# A minibinder against Alicyclobacillus 5-formyltetrahydrofolate cyclo-ligase

The starting design was a 63-residue, three-helix minibinder that sat against loops and strands of 5-formyltetrahydrofolate cyclo-ligase from Alicyclobacillus. All structures and effects on binding described here were computed, not measured.

Target sequence: MDKQALRQQYRVKRAAIVPDARRRQEEAICAHAQAWLRELSTNGFLGLYAAVHGEVDLAPLAEALLREGASVAFPRVEGPAQMEFCAVQSLADLHAGAYGIPAPGPRAPVVPPGEMAAVLVPGLAFAADGTRLGYGGGFYDRYFKRPEAASIRRIGVCFVEQLADALPRHPHDVRMHQLLTERGLAPCRW

Starting binder: SPSRGGISDEKWEHAKAALRRLQAENDGDPDFDAERALEEFAEELPELTEEQALAVIVAVFFR

Computed backbone of the complex, before any changes:
């Protein structure tokens, strides 16, 4: 099945999750992640995302991590297929921005990739071999291919309905090290 | 809203549809990404500024 057909299939699957179930799944995802991510944050910044398109809402996790003093960063688009992670002190530091996705403002400090410990990565589907099906823009894949990003722990975040038995993977597509769902954190097998 | 770079609602939806069509035409091309999309998209909708075209690309492709 080509990537475009799979994107449509998983958009439909994600959209079909009933609101009460979605809310419970999001609470479980955030609970599974909190203590583990706190430990990782002693090694550097944690990259989260502001949910759009029906992605897992990590706002409660971000708030808990910030309240505990963790170093947290969010992506800001810098150009086509180009993004940086920028440090925030509060979710109030996220603005609608030039591109309609909540993002840190232009004065937010850019976090060098070598100071990022881990990144939570959204997507349309994930497979156990670490393959991610994204929206096709190449923003995360290009970011992770930077030499200074080689040590960043990549954690795919999705609902269990977004898990696929297999997904097509191109040479430039990076793999996730772990997957985080409402069932918990599981390693990927490359 | 400012998130759309001043594009009317009608042009915004038309631009998103054109971008999704461009992506479908390039399905299976491992080198197709937002940068290549911006280059080709500017030819299809020359009335958009580069900033407006990027806003549409981010709305459809950013993740």
């Amino acid at each position: 099945m080509d990537k475009q057909a799979l994107r449509q299939q998983y958009r439909v699957k994600r959209a079909a999750i009933v609101p009460d179930a979605r809310r419970r799944q999001e609470e479980a995802i955030c609970a599974h992640a909190q203590a583990w991510l706190r430990e990782l944050s002693t090694n550097g910044f944690l990259g989260l995302y502001a949910a759009v398109h029906g992605e897992v809402d990590l706002a409660p996790l971000a708030e808990a991590l910030l309240r505990e003093g963790a170093s947290v960063a969010f992506p800001r688009v810098e150009g086509p297929a180009q993004m940086e992670f920028c440090a925030v002190q509060s979710l109030a530091d996220l603005h609608a921005g030039a591109y309609g996705i909540p993002a840190p403002g232009p004065r937010a400090p850019v976090v060098p990739p070598g100071e990022m410990a881990a990144v939570l990565v959204p997507g349309l589907a994930f497979a156990a071999d670490g393959t991610r099906l994204g929206y096709g823009g190449g923003f995360y894949d290009r970011y992770f291919k930077r030499p200074e990003a080689a040590s960043i722990r990549r954690i795919g975040v999705c609902f269990v309905e977004q898990l696929a038995d297999a997904l097509p993977r191109h040479p430039h597509d990076v793999r996730m090290h772990q997957l985080l769902t409402e069932r918990g954190l599981a390693p990927c097998r490359w | 809203s400012p998130s759309r770079g001043g594009i009317s609602d009608e042009k915004w939806e038309h631009a998103k549809a054109a971008l999704r069509r461009l992506q479908a035409e390039n399905d299976g091309d491992p080198d197709f990404d937002a940068e290549r999309a911006l280059e080709e998209f500017a030819e299809e909708l020359p009335e958009l500024t580069e900033e407006q075209a990027l806003a549409v690309i981010v709305a459809v492709f950013f993740r």

The binder's first helix met the target's N-terminal end, and its second placed A34 against target P80, A81, G137 and F139. The third ran past target Y99 and ended in a short tail, F62 and R63, which reached hydrophobic and polar groups respectively.

## D31L, A55V and F62K

With D31L, A55V and F62K together, predicted affinity fell steeply, and the complex could not be modelled reliably. Binder D31 and A55 had only grazed the target, whereas F62 had nestled among target P75, V77, M83, I101 and F139. Putting a charge in that hydrophobic pocket was the likeliest cause, though it was not tested alone.

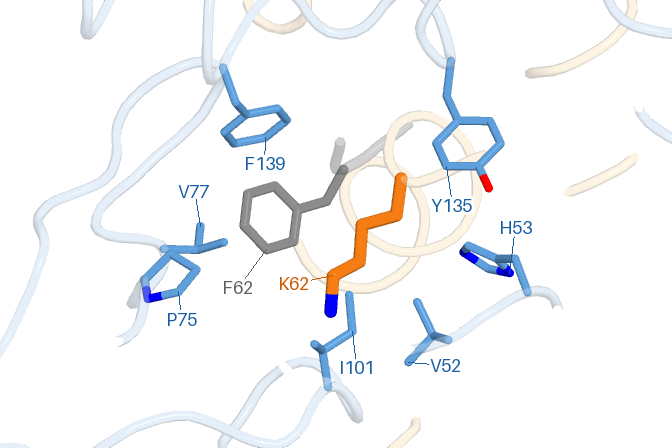
F62K overlaid on the earlier pose near target P75, V77, I101 and F139, with the old side chain gray, the new one orange and target residues blue. The close-ups each come from a single predicted structure, whose polar contacts are dashed; the description keeps to bonds found in a majority of the models.

## Q23N, D27E and R63Q

The variant carrying Q23N, D27E and R63Q was a much poorer predicted binder. Binder Q23 had hydrogen-bonded to target Q4 and the Y135 backbone; the shorter asparagine merely touched G136. Binder Q63 lay against target H53 and I101, without arginine's salt bridge to E55. Binder E27 gained a salt bridge to target R7, but A34 left target P80 and A81, suggesting that the whole binder had shifted.

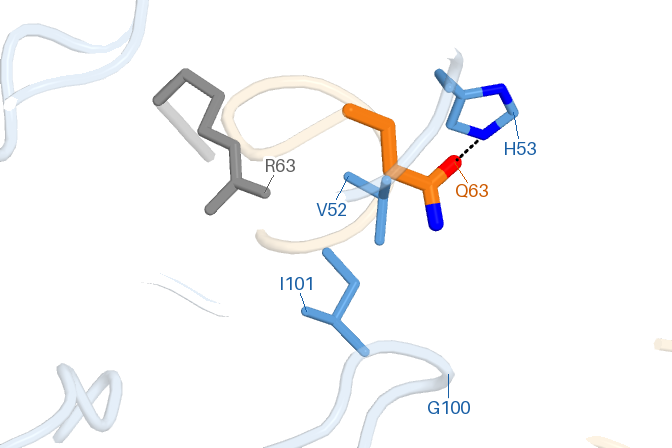
R63Q near target H53 and I101, with the old binder overlaid on the new pose.

## P30Q, E35I and R63W

Combining P30Q, E35I and R63W was computed to be strongly unfavorable, leaving no dependable binding mode. Binder P30 had rested on target H170, while E35 and R63 had paired with target R142 and E55. Neither isoleucine nor tryptophan can form a salt bridge, but the cost could not be divided among the changes.

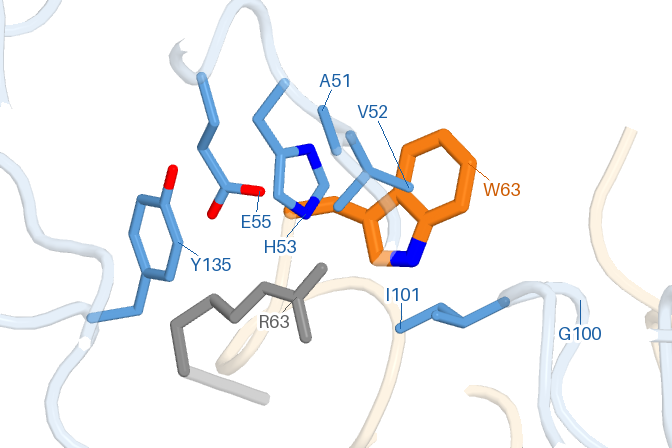
R63W overlaid on the earlier pose near target H53, E55 and Y135.

## L54M

L54M left predicted binding essentially unchanged, and it was not kept. In the binder's third helix, methionine covered target G79, P80 and Y99 just as leucine had, as might be expected of two similarly sized hydrophobic residues.

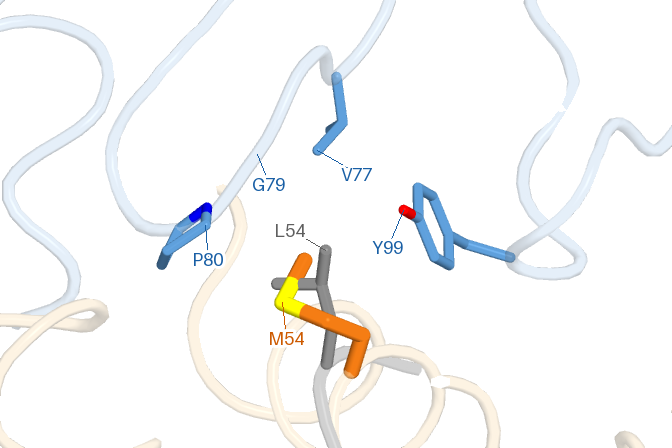
L54M beside target G79, P80 and Y99.

## R63G

On its own, R63G underperformed in silico. The binder's last residue kept its backbone hydrogen bond to target R132 but gave up the E55 salt bridge, a hydrogen bond to the A50 backbone and packing against P122 and Y135. Binder E35 also lost its pairing with target R142. New contacts from binder F61 and F62 apparently did not compensate.

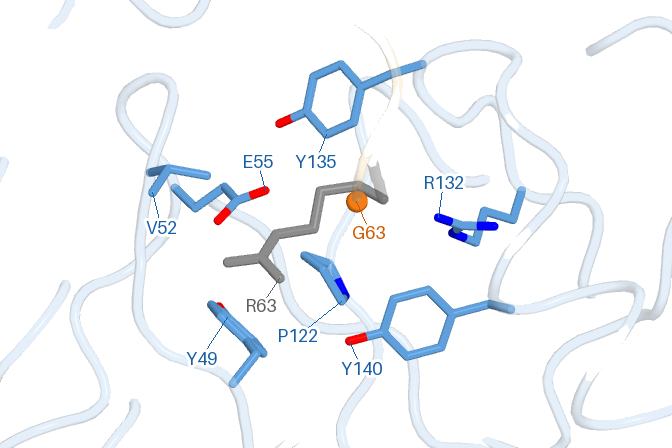
R63G among target E55, P122, R132 and Y135.

## A34I, L38Y and F61M

Predicted binding was sharply reduced by A34I, L38Y and F61M, and the binder's placement became uncertain. Binder A34 had been close enough to target G137 for a hydrogen bond between backbones, with L38 on target P80 and F61 also on G137. Larger side chains at 34 and 38 may have crowded this close fit.

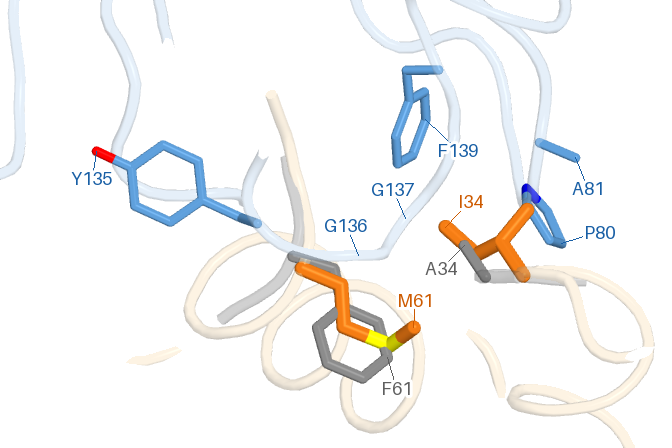
A34I and F61M near target P80, A81, G137 and F139.

## F61M

F61M alone raised predicted affinity and became the best design so far. Phenylalanine, at the end of the binder's third helix, had touched target G137. Methionine touched both G136 and G137, and its backbone hydrogen-bonded to that of G137. A slimmer, flexible side chain probably let the main chain settle against this glycine-rich loop. The result also pointed to A34I or L38Y as the trouble in the previous variant.

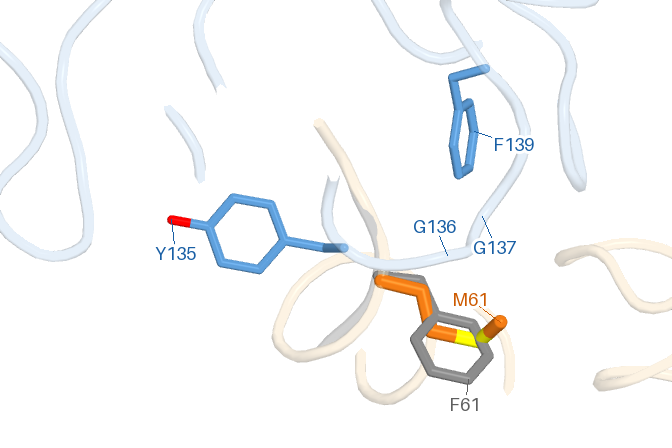
F61M beside target Y135, G136, G137 and F139.

## E51R, L54M and R63G

Added to the F61M design, E51R, L54M and R63G gave a better predicted binder, and all three were carried forward. Binder E51 had scarcely reached target A98, whereas arginine, a long hydrogen-bond donor, bonded to its backbone. Binder M54 kept leucine's contacts, and G63 traded arginine's interactions, including the salt bridge to target E55, for a backbone hydrogen bond to R132.

Since L54M had been neutral and R63G unfavorable in the starting design, E51R was a plausible source of the gain. It was never isolated, however, and the other two may have behaved differently alongside M61.

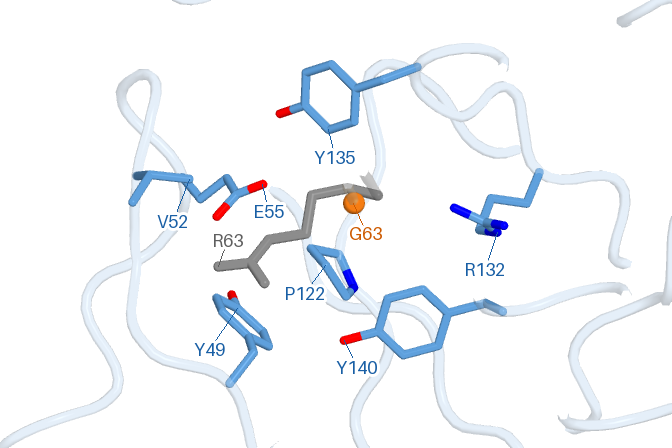
R63G near target E55, P122, R132 and Y135.

## L22I

Predicted affinity hardly moved with L22I, which was not retained. Neither side chain at this position in the binder's first helix made lasting contact with the target, so the conservative swap had little to alter at the interface.

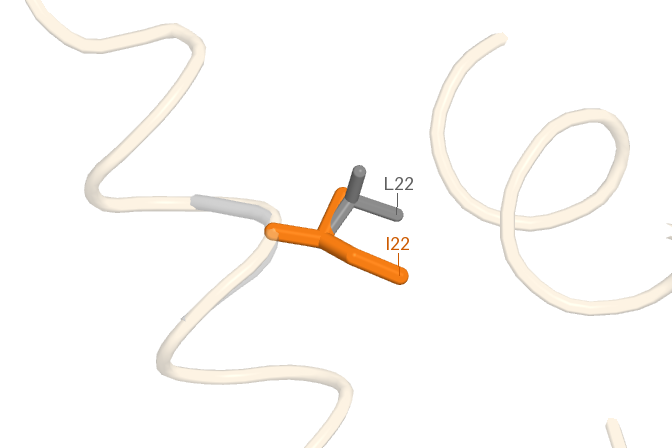
L22I, with no target residue close enough to be drawn.

## P30F, R51K and F62Q

Together, P30F, R51K and F62Q fell far below the best design so far in silico, with no trustworthy placement. The changes replaced the binder's proline on target H170, shortened the side chain that had reached the A98 backbone, and put an amide where F62 had filled the hydrophobic pocket. As with lysine earlier, a polar residue at 62 was suspect but not proven responsible.

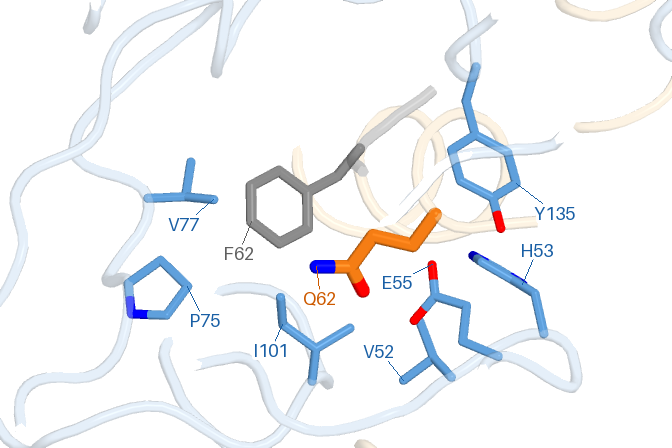
F62Q overlaid on the earlier pose near target P75, V77 and I101.

## A34V

A34V was computed to be highly unfavorable. Valine still touched target P80, A81, G137 and F139, but the backbone hydrogen bond to G137 disappeared. Binder P30, E35 and L38 also lost their respective interactions with target H170, R142 and P80. Two extra methyl groups seemed enough to lever the binder's second helix away from the surface.

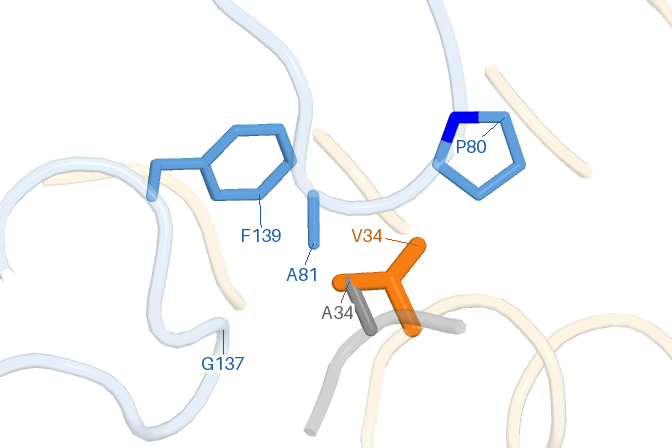
A34V against target P80, A81, G137 and F139.

## D33L, E35L and L38Q

Predicted affinity dropped a long way with D33L, E35L and L38Q, and no convincing complex emerged. Binder D33 and E35 had both formed salt bridges with target R142, and L38 had leaned on P80. The changes probably mismatched both sites, offering hydrocarbon to an arginine and a polar group to a proline ring.

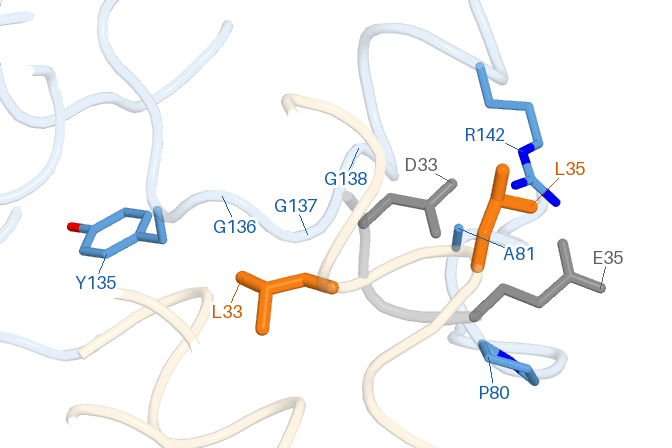
D33L and E35L overlaid on the earlier pose near target P80 and R142.

## M54G

M54G made a far poorer predicted binder, whose position on the target was unresolved. Glycine removed the side chain that had covered target G79, P80 and Y99. It also favors helices poorly, so either lost packing or a loosened third helix could have been responsible.

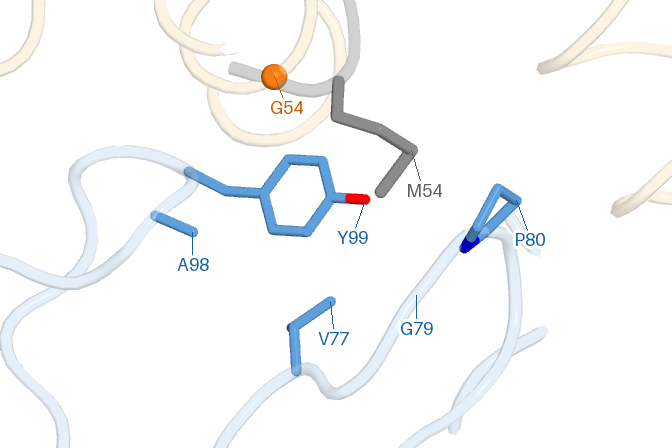
M54G near target G79, P80 and Y99.

## Q23A, A55V and G63R

The combination of Q23A, A55V and G63R underperformed badly in silico. Binder A23 lost glutamine's hydrogen bonds to target Q4 and Y135, while V55 made firmer contact with Y99. The restored binder R63 lay against target P122, Y135 and Y140, but it did not recover the E55 salt bridge, and the backbone bond to R132 was gone. Lost polar interactions may have outweighed the added packing.

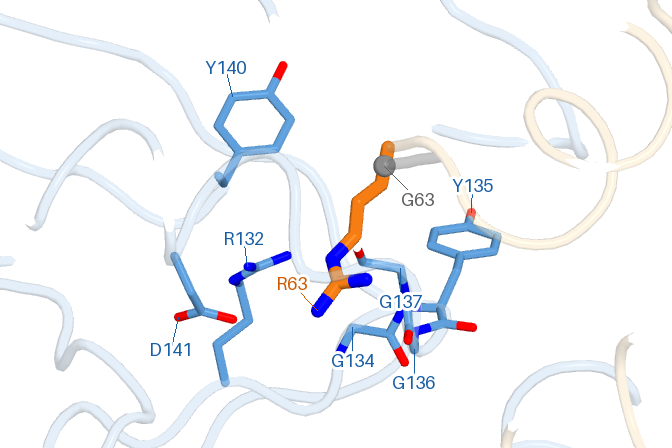
G63R near target R132, Y135 and Y140.

## M54A

With M54A, predicted binding was greatly reduced and the model gave no reliable arrangement. Alanine suits a helix well, so helix weakening alone was an unlikely explanation for both this and the glycine result. More probably, binder position 54 needed enough bulk to cover target G79, P80 and Y99, as leucine and methionine did.

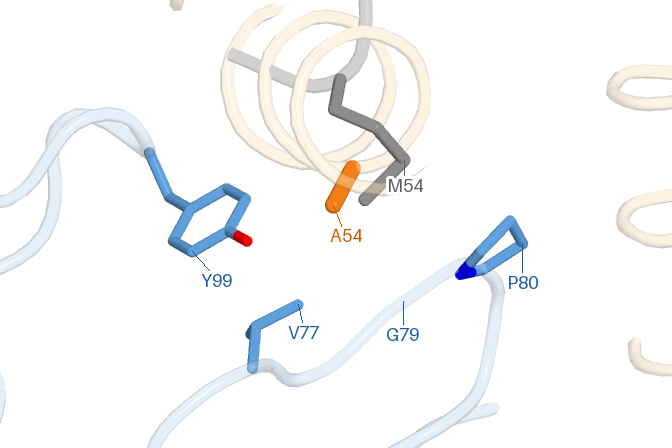
M54A near target V77, G79, P80 and Y99.

## A34L

A34L lowered predicted affinity drastically, and the binder found no well-defined seat. Alanine had fitted among target P80, A81, G137 and F139. Leucine, unlike valine, favors helices, so their shared outcome suggested a lack of room.

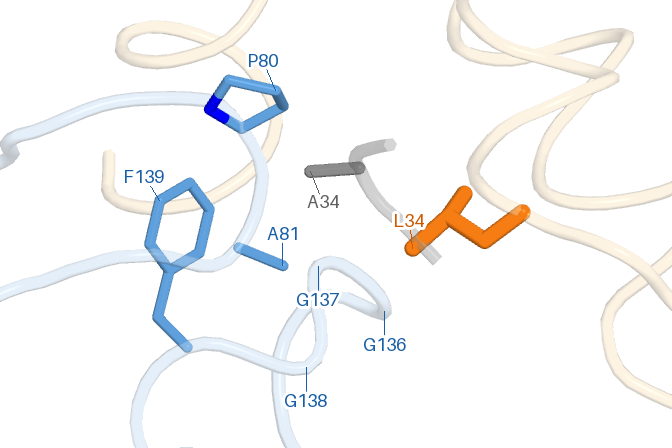
A34L overlaid on the earlier pose near target P80, A81, G137 and F139.

## E35L, M54W and M61E

E35L, M54W and M61E were jointly computed to be very unfavorable, with no credible docking. The binder lost the E35 carboxylate that had paired with target R142, gained a bulky ring where methionine had met P80 and Y99, and presented a charge to G136 and G137. Any of these could have disrupted the fit.

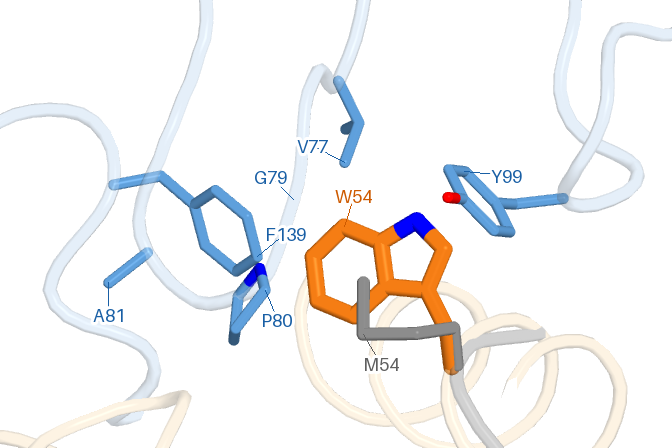
M54W overlaid on the earlier pose near target G79, P80 and Y99.

## M54P, F62I and G63V

The variant with M54P, F62I and G63V was a much weaker predicted binder, and its orientation remained in doubt. Proline probably disturbed the binder's third helix where it met target Y99. Isoleucine offered less surface to the pocket around target V77 and I101, and valine may have constrained the terminal backbone that had bonded to R132. Their separate effects were unknown.

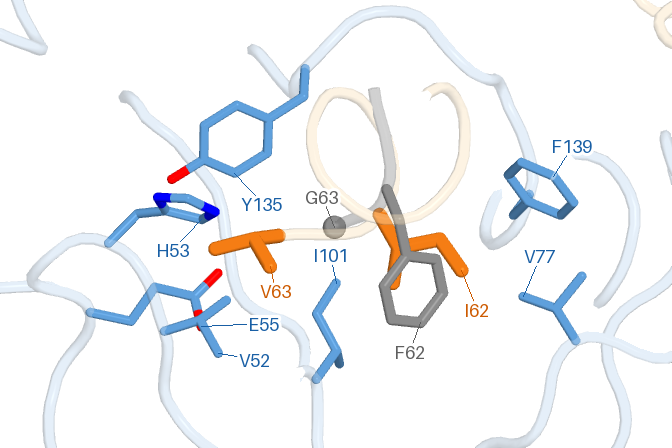
F62I and G63V near target V77, I101, Y135 and F139.

## What the predictions favor

The best design overall carried F61M together with E51R, L54M and R63G. It was a far better predicted binder than the start, and its interface was modelled with confidence.

Final binder: SPSRGGISDEKWEHAKAALRRLQAENDGDPDFDAERALEEFAEELPELTERQAMAVIVAVMFG

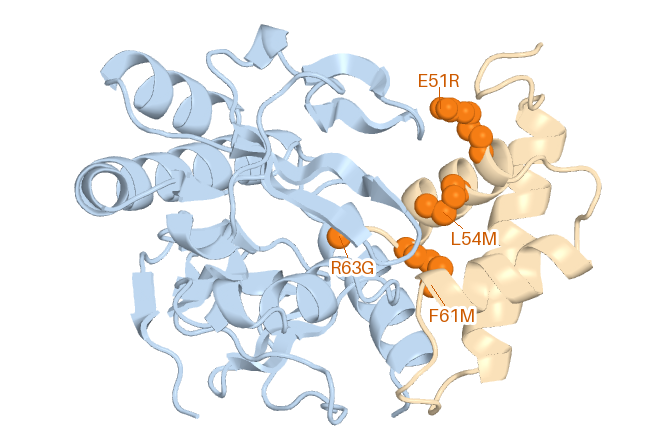
The final complex, with the target pale blue, the binder pale orange and side chains that differ from the start as orange spheres.

Single changes gave the clearest guidance. The predictions favored close backbone contact with target G137, through alanine at binder position 34 and methionine rather than phenylalanine at 61. Position 54 needed a medium-sized hydrophobic side chain, leucine or methionine, over target P80 and Y99.

Contacts and combined changes gave more tentative support to binder F62 in the hydrophobic pocket, acidic residues at 33 and 35 facing target R142, Q23 bonding to target Q4 and Y135, and R51 reaching the target A98 backbone. Position 63 depended on context: arginine beat glycine in the starting design, yet the best design had glycine.

Above all, the predictions argued against enlarging binder position 34 or shrinking 54, and, less firmly, against making 62 polar or removing the acids beside target R142.